# Reading the interface of a minibinder for holo-ACP synthase

Our target is holo-[acyl-carrier-protein] synthase from Eubacteriales, the enzyme that attaches the phosphopantetheine arm to acyl carrier protein. The site we are looking at is mostly helical, with nonpolar side chains bordered by charged and polar ones.

Here is the target sequence: MIGVDMVEIERIKKLIEKNERFIERNFSEKERILFREKANPLQSISANFAGKEAVSKVFGTGIRGFNLNDISIERDDLGKPIVVLYNGALEQARRQRIQRVELSLSHTSEHAIAFAIAIFETT

And here is our starting binder, 64 residues in three helices: QNPNDAFVWMGVSNAREAIEEGDRDFADYMIEFIEEELAHNPRLTRRQRRRLRRALRALRRAQQ

Folding the sequences together gives this model.
Amino acid sequence: MIGVDMVEIERIKKLIEKNERFIERNFSEKERILFREKANPLQSISANFAGKEAVSKVFGTGIRGFNLNDISIERDDLGKPIVVLYNGALEQARRQRIQRVELSLSHTSEHAIAFAIAIFETT
Amino acid sequence: QNPNDAFVWMGVSNAREAIEEGDRDFADYMIEFIEEELAHNPRLTRRQRRRLRRALRALRRAQQ
Repeated sequence: MIGVDMVEIERIKKLIEKNERFIERNFSEKERILFREKANPLQSISANFAGKEAVSKVFGTGIRGFNLNDISIERDDLGKPIVVLYNGALEQARRQRIQRVELSLSHTSEHAIAFAIAIFETT
Repeated sequence: QNPNDAFVWMGVSNAREAIEEGDRDFADYMIEFIEEELAHNPRLTRRQRRRLRRALRALRRAQQ
């Protein structure tokens, strides 16, 4: 199962400017730590936001029983994005026998883009 | 894929959380966001509009 999403970075910027709680409500603590370590986090915030939707599309059932911060887009030691699922998102992946979700993030000056693919359990 | 999907998901999810927590200030913020999208975003699909309208009704009911 494949999920793709794209978001306008300017829309994210406006949401953050209107109410800083947008970040608190929609991103995990680990994601928020990542953003605080950057001088200009807007691209990373936008990419992670697109990543969450791309991952949710992998489930194929719509959003049920979980929130945006239950899909945490983190980074490994080499800076590669890693999908970490919590709570209802983790339970959904288990019901579908999804072992993990691989994620690719990219951006232009105007858009953040995410591509997600499910890796299923073999047995 | 439709570029509004993530924003509609955020709107629906955050509306639910604001109601559950009784957070009036955040609920007002979400009402404003949803109203602006419904009024001024011509690229929302019929399904997306329906989801946002449902969330908006729930927010307004919770404020009574």

Every structure and binding effect you will meet is a model's prediction, and none is an experimental finding. Each design is made from the best one so far, which we'll call the incumbent, and compared with it.

## Q1M and D25E

We begin with two mutations. The binder's Gln1 only grazes target Val4 and Lys57, and its Asp25, in the second helix, has no steady partner.

This design is predicted to bind more loosely. Met1 rests against Lys57 and Glu25 brushes target Arg21, while elsewhere the binder's Ser13 loses a hydrogen bond and Glu17 a salt bridge. We can't divide the blame, and the start remains the incumbent.

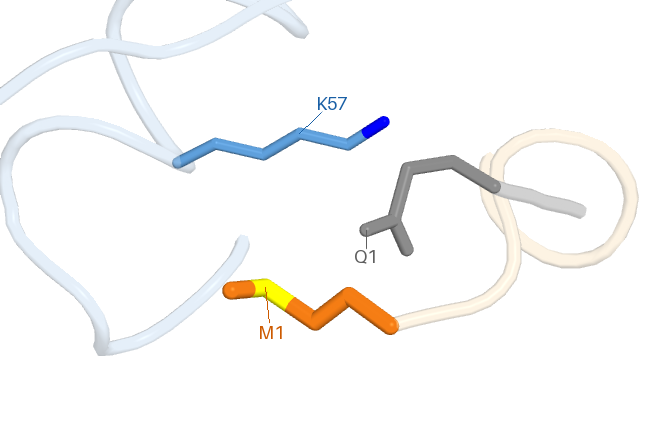
Q1M beside target Lys57, with the old binder laid onto the new pose; in the close-ups, old side chains are gray, new ones orange and target residues blue. In every panel, a dashed line is a polar contact in that particular model; the text goes by what most predictions agree on, which may be fewer bonds.

## P3R and Y29S

The binder's Pro3, in the opening loop, lightly touches target Met6 and Arg11. Its Tyr29, in the second helix, lies against target Lys18 and Asn19 and hydrogen-bonds to the backbone of Leu15.

The computed binding call is a loss. Arg3 finds no steady partner, Ser29 offers only a hydrogen bond to Asn19, and the pose shifts. Losing the ring may matter, though so may losing the proline.

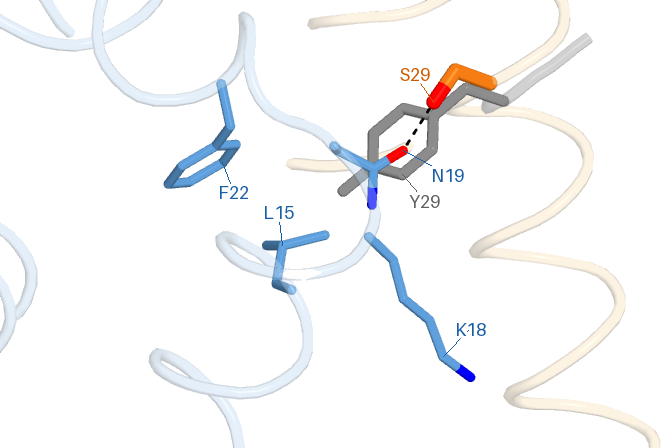
Y29S with target Leu15, Lys18, Asn19 and Phe22.

## M10E and D23E

Met10, on the binder's first helix, nestles among target Leu15, Phe22, Phe49 and Leu68. Binder Asp23, in the following loop, forms salt bridges with target Arg21 and Arg25.

The prediction suggests much poorer binding, with no trustworthy pose to inspect. Putting a carboxylate among greasy side chains is the likelier problem, since D23E keeps its charge, but neither is tested alone.

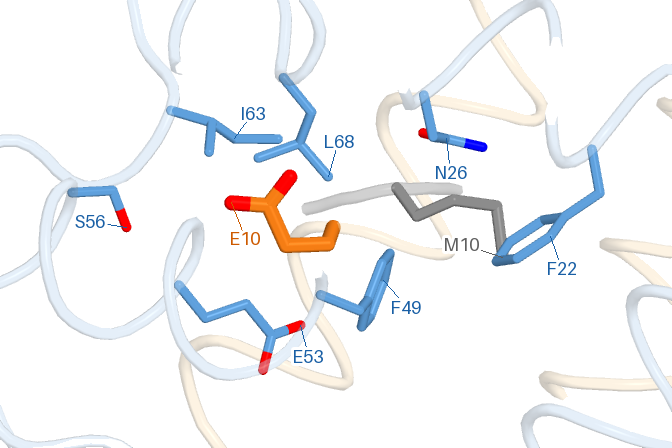
M10E with target residues including Phe22, Phe49 and Leu68.

## F7Y

Now we add just a hydroxyl. Phe7, on the binder's first helix, sits against target Val7, Arg11, Ile12, Leu15 and Phe49.

The tyrosine version is predicted to bind far more loosely. Its ring keeps most of those neighbors but loses Val7, and binder Trp9 comes away from target Ser56, Phe66 and Leu68. Perhaps this largely nonpolar pocket can't take a hydroxyl without disturbing the helix.

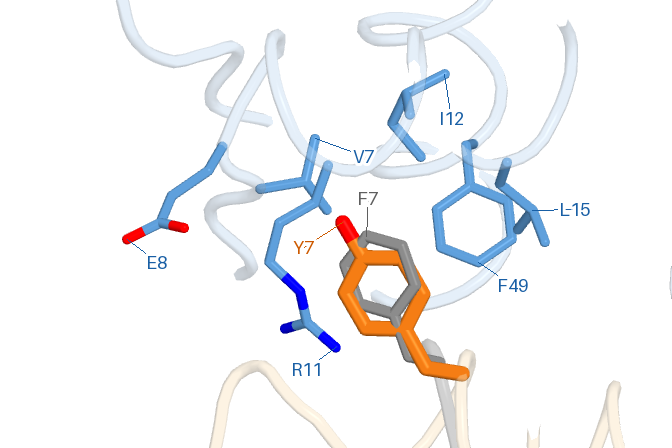
F7Y with target Val7, Glu8, Arg11, Ile12, Leu15 and Phe49.

## E32D

Glu32, on the binder's second helix, just reaches target Lys18. We shorten it by one carbon.

The predicted call is a loss. Asp32 has no steady contact, and the binder's Ser13 and Glu17 lose their hydrogen bonds to target Asn67. Aspartate's shorter reach and weaker taste for helices could both contribute.

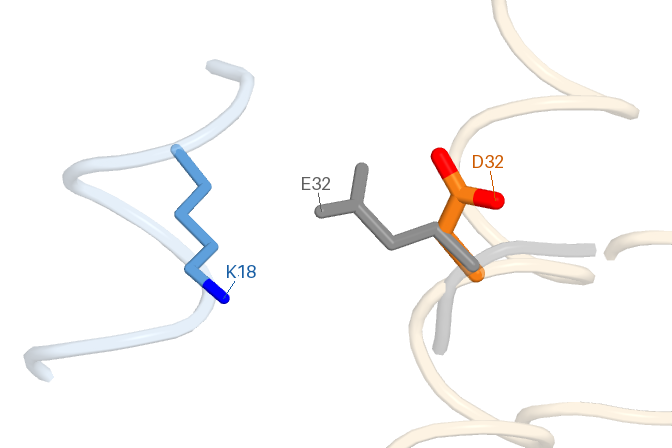
E32D with target Lys18.

## F26Y and Q48H

The binder's Phe26, in the second helix, lies against target Arg21 and Arg25. Its Gln48, in the third, has no lasting contact with the target.

The model suggests better binding, so this pair becomes the incumbent. Tyr26 keeps both arginines and adds target Phe22, while His48 stays out of the interface. That points toward the tyrosine, whose polar tip should suit such charged surroundings, although the two mutations are never separated.

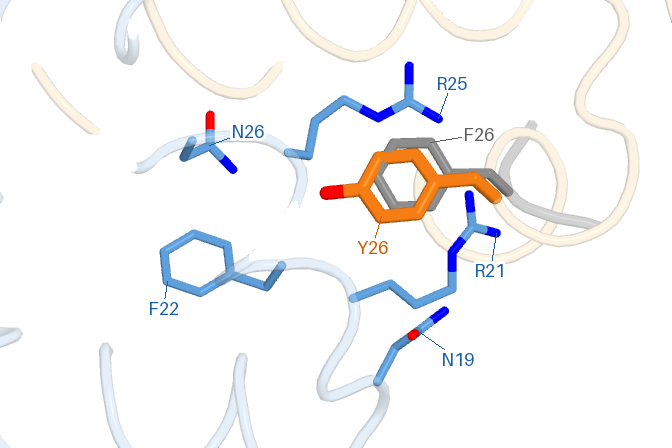
F26Y with target Asn19, Arg21, Phe22, Arg25 and Asn26.

## F7H and E17R

We return to binder Phe7 in its pocket. Farther along that helix, Glu17 pairs with target Arg25 and hydrogen-bonds to Asn67.

This design is expected to bind much more loosely. His7 hydrogen-bonds to target Arg11 but gives up Val7, Ile12 and Leu15. Arg17 keeps Asn67 while bringing positive charge close to Arg25, and the pose shifts. Lost packing and repulsion are both plausible causes.

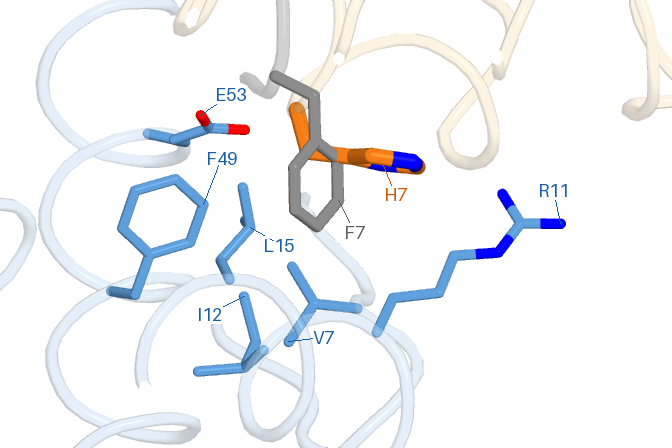
F7H with target Val7, Arg11, Ile12, Leu15, Phe49 and Glu53.

## Y26V

The incumbent's Tyr26 covers target Arg21, Phe22 and Arg25. Here it becomes valine, with nothing else changed.

The computed call is a heavy loss, and the model can't place the binder reliably. A short, branched side chain presumably cannot replace a broad ring lying along arginines.

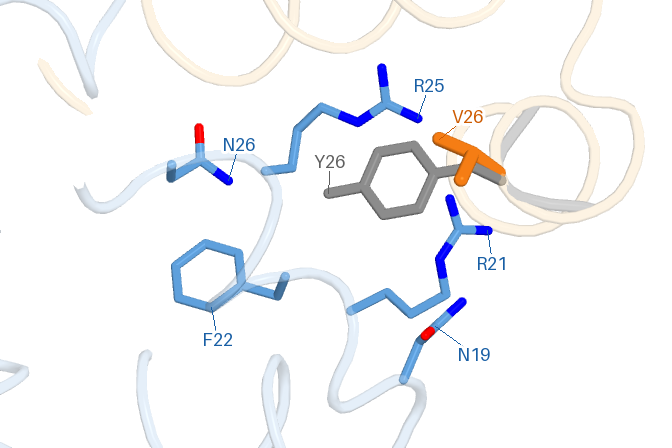
Y26V laid onto the earlier pose, with target residues including Arg21, Phe22 and Arg25.

## Q1M and Y29F

In the incumbent, binder Gln1 hydrogen-bonds to target Lys57. Binder Tyr29 touches target Lys18, Asn19 and Phe22, with a hydrogen bond to the Leu15 backbone.

The prediction is for better binding, and both mutations join the incumbent. Met1 now lies along the target's strand at Val4, Asp5 and Met6. Phe29 keeps Lys18 and Asn19, so the tyrosine's hydrogen bond appears dispensable. The new strand contact may help, but Met1 also appeared in our first, losing design, and neither mutation can claim sole credit.

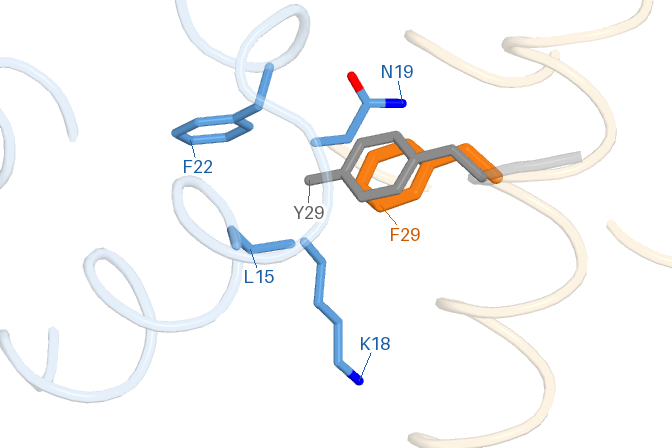
Y29F with target Leu15, Lys18, Asn19 and Phe22.

## Y26V and F29W

Here one binder ring shrinks and its neighbor grows. Tyr26 currently rests on target Arg21 and Arg25, and Phe29 on Lys18 and Asn19.

The pair is predicted to bind far more loosely, and no dependable pose emerges. Y26V did that by itself, so we learn little about tryptophan, except that it offers no rescue.

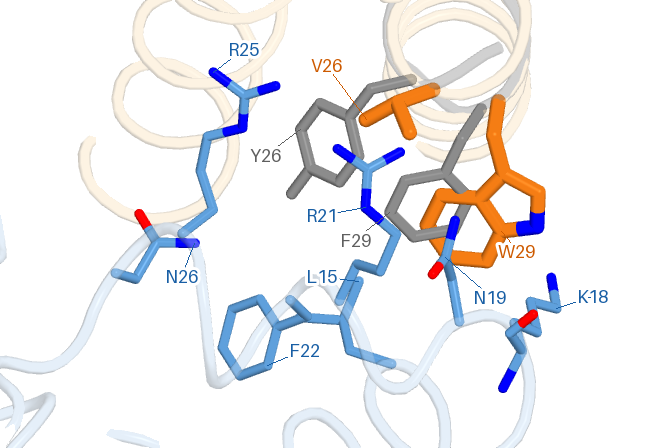
F29W and Y26V laid onto the earlier pose, with target residues including Lys18, Asn19, Arg21 and Arg25.

## E21A and E37A

These two binder glutamates form salt bridges: Glu21, on the first helix, with target Arg25, and Glu37, on the second, with target Arg11.

The modelled call is a large loss, with the binder's placement uncertain. Alanine can make neither bridge, so the acids may help position the helices, though we can't say which matters more.

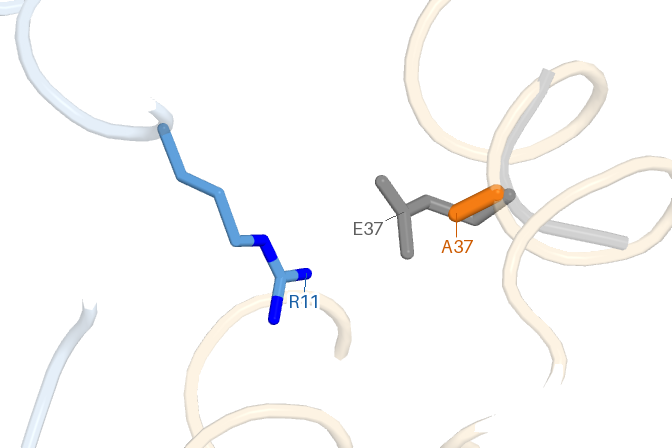
E37A laid onto the earlier pose, with target Arg11.

## S13R and R16K

Both positions are on the binder's first helix. In the incumbent, Ser13 skims target Asn67 and Leu68, and Arg16 skims Phe66 and Asn67.

The calculation suggests much poorer binding. Arg13 hydrogen-bonds to the backbone of target Ile63 and Phe66, Lys16 has no steady partner, and binder Met1 leaves the strand. The bulky arginine may nudge the helix out of place. Notice that new hydrogen bonds don't guarantee a better design.

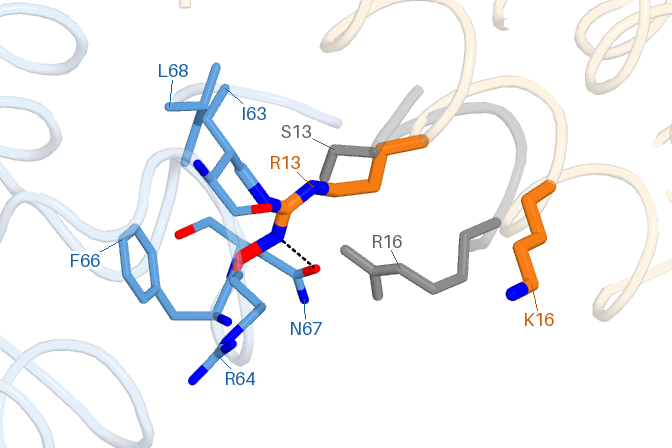
S13R and R16K with target Ile63, Arg64, Phe66, Asn67 and Leu68.

## E21F

Now binder Glu21 changes alone, trading its salt bridge with target Arg25 for an aromatic ring.

The design is predicted to bind far more loosely, without a credible pose. Both replacements we've seen here remove the negative charge, which suggests that this position needs its acid.

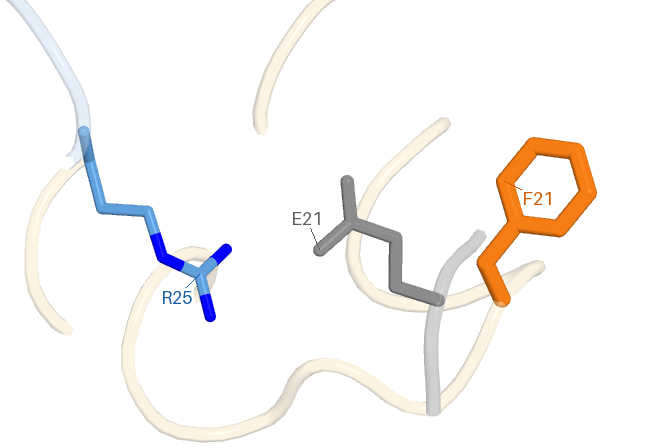
E21F with target Arg25.

## F7S

Binder Phe7 still fills the space among target Val7, Arg11, Ile12, Leu15 and Phe49. This time we try a small polar residue.

The predicted call is a steep loss. Ser7 hydrogen-bonds to target Glu53, but all the ring's packing is gone. A polar contact seems poor payment for an emptied pocket.

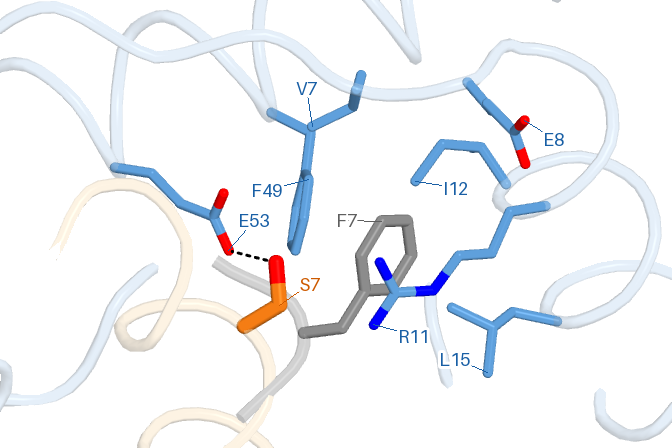
F7S with target residues including Val7, Ile12, Leu15, Phe49 and Glu53.

## M1Q and F29A

We return binder Met1, which lies along target Val4, Asp5 and Met6, to glutamine. We also trim binder Phe29, against Lys18 and Asn19, to alanine.

The model suggests far poorer binding. Gln1 only grazes target Lys57, and Ala29 hardly reaches Asn19. Earlier incumbents managed with glutamine, so the missing ring is the stronger suspect, in keeping with the Y29S design.

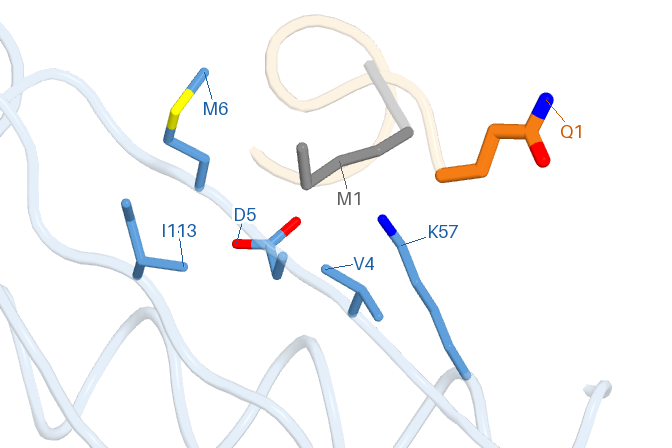
M1Q with target Val4, Asp5, Met6, Lys57 and Ile113.

## Y26H

Binder Tyr26, lying on target Arg21 and Arg25, now becomes a different aromatic residue, histidine.

It is expected to bind much more loosely, and the model settles on no reliable pose. Apparently not just any ring will do. Histidine is smaller and more polar, and may cover the arginines less well than phenylalanine or tyrosine.

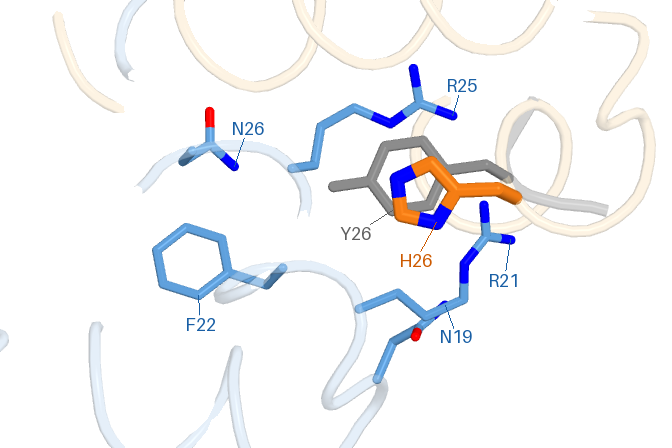
Y26H laid onto the earlier pose, with target residues including Arg21, Phe22 and Arg25.

## F7Q and N14Q

Both mutations are on the binder's first helix, where Phe7 occupies its nonpolar pocket and Asn14 hydrogen-bonds to target Asn26.

The computed call is a large loss, and the pose shifts. Gln14 preserves the bond to Asn26. Gln7 touches target Val7 and Glu53 and bonds to the Met6 backbone, but abandons Ile12, Leu15 and Phe49. Given the other results at position 7, it is the likelier cause.

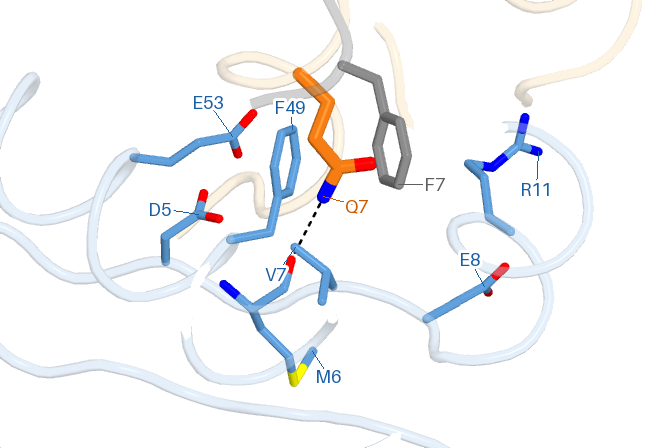
F7Q with target residues including Met6, Val7, Phe49 and Glu53.

## D25E

Asp25, on the binder's second helix, still has no steady partner on the target. We lengthen it by one carbon.

The prediction suggests better binding, and this becomes the incumbent. Glu25 forms a salt bridge with target Arg21 and a hydrogen bond with Asn19, so the extra reach probably explains the gain. Remember that this mutation was part of our first, losing design, where it only brushed Arg21. Its value may depend on the residues around it.

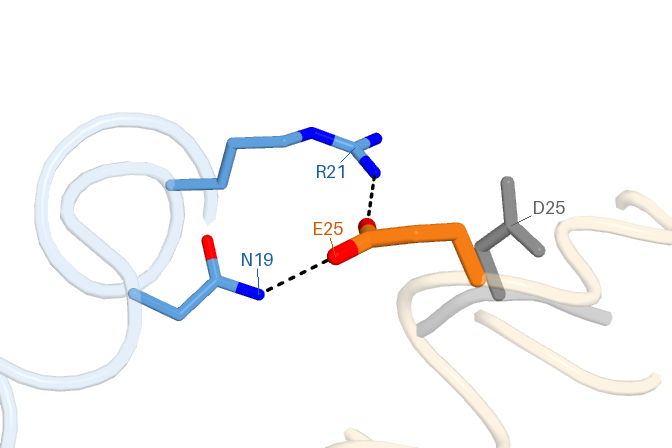
D25E with target Asn19 and Arg21.

## What this target wants

That last incumbent is our best design, carrying Q1M, D25E, F26Y, Y29F and Q48H. It is predicted to bind far better than the start, and the model is confident of its interface.

Here is its sequence: MNPNDAFVWMGVSNAREAIEEGDREYADFMIEFIEEELAHNPRLTRRHRRRLRRALRALRRAQQ

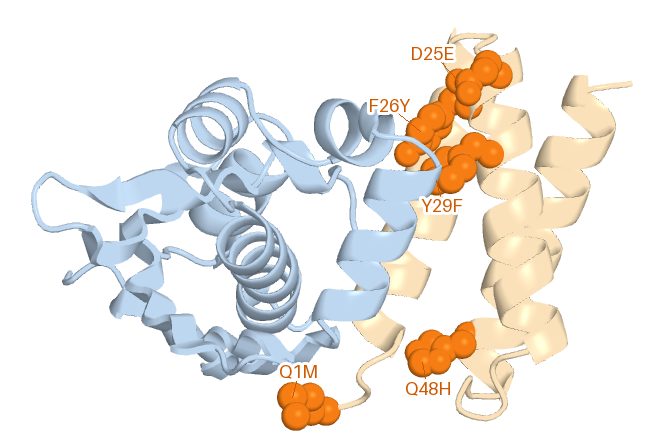
The final complex, with the target pale blue, the binder pale orange and side chains that differ from the start shown as orange spheres.

So what do the predictions favor? On the binder's first helix, they favor a nonpolar core. Phe7 sits against target Val7, Ile12, Leu15 and Phe49, and every replacement tried fares badly, even tyrosine. Met10 shares that greasy surface, and Trp9, never mutated, reaches target Phe66 and Leu68.

On the second helix, they favor broad rings: tyrosine or phenylalanine at 26, against target Arg21 and Arg25, and at 29, against Lys18 and Asn19. Methionine at position 1 can cover the target's strand, though its own contribution is unresolved.

Around this core, they favor acids that can reach the target's arginines. Binder Glu21, Asp23 and Glu25 serve Arg21 and Arg25, and Glu37 serves Arg11. The clearest evidence is for Glu21 and Glu25, and glutamate also beats aspartate at 32.

Finally, the predictions advise against polar side chains in the nonpolar pocket, smaller replacements for the rings, removing the acids that face the arginines and, more tentatively, bulk at position 13. Here, an extra hydrogen bond is seldom predicted to make up for lost packing.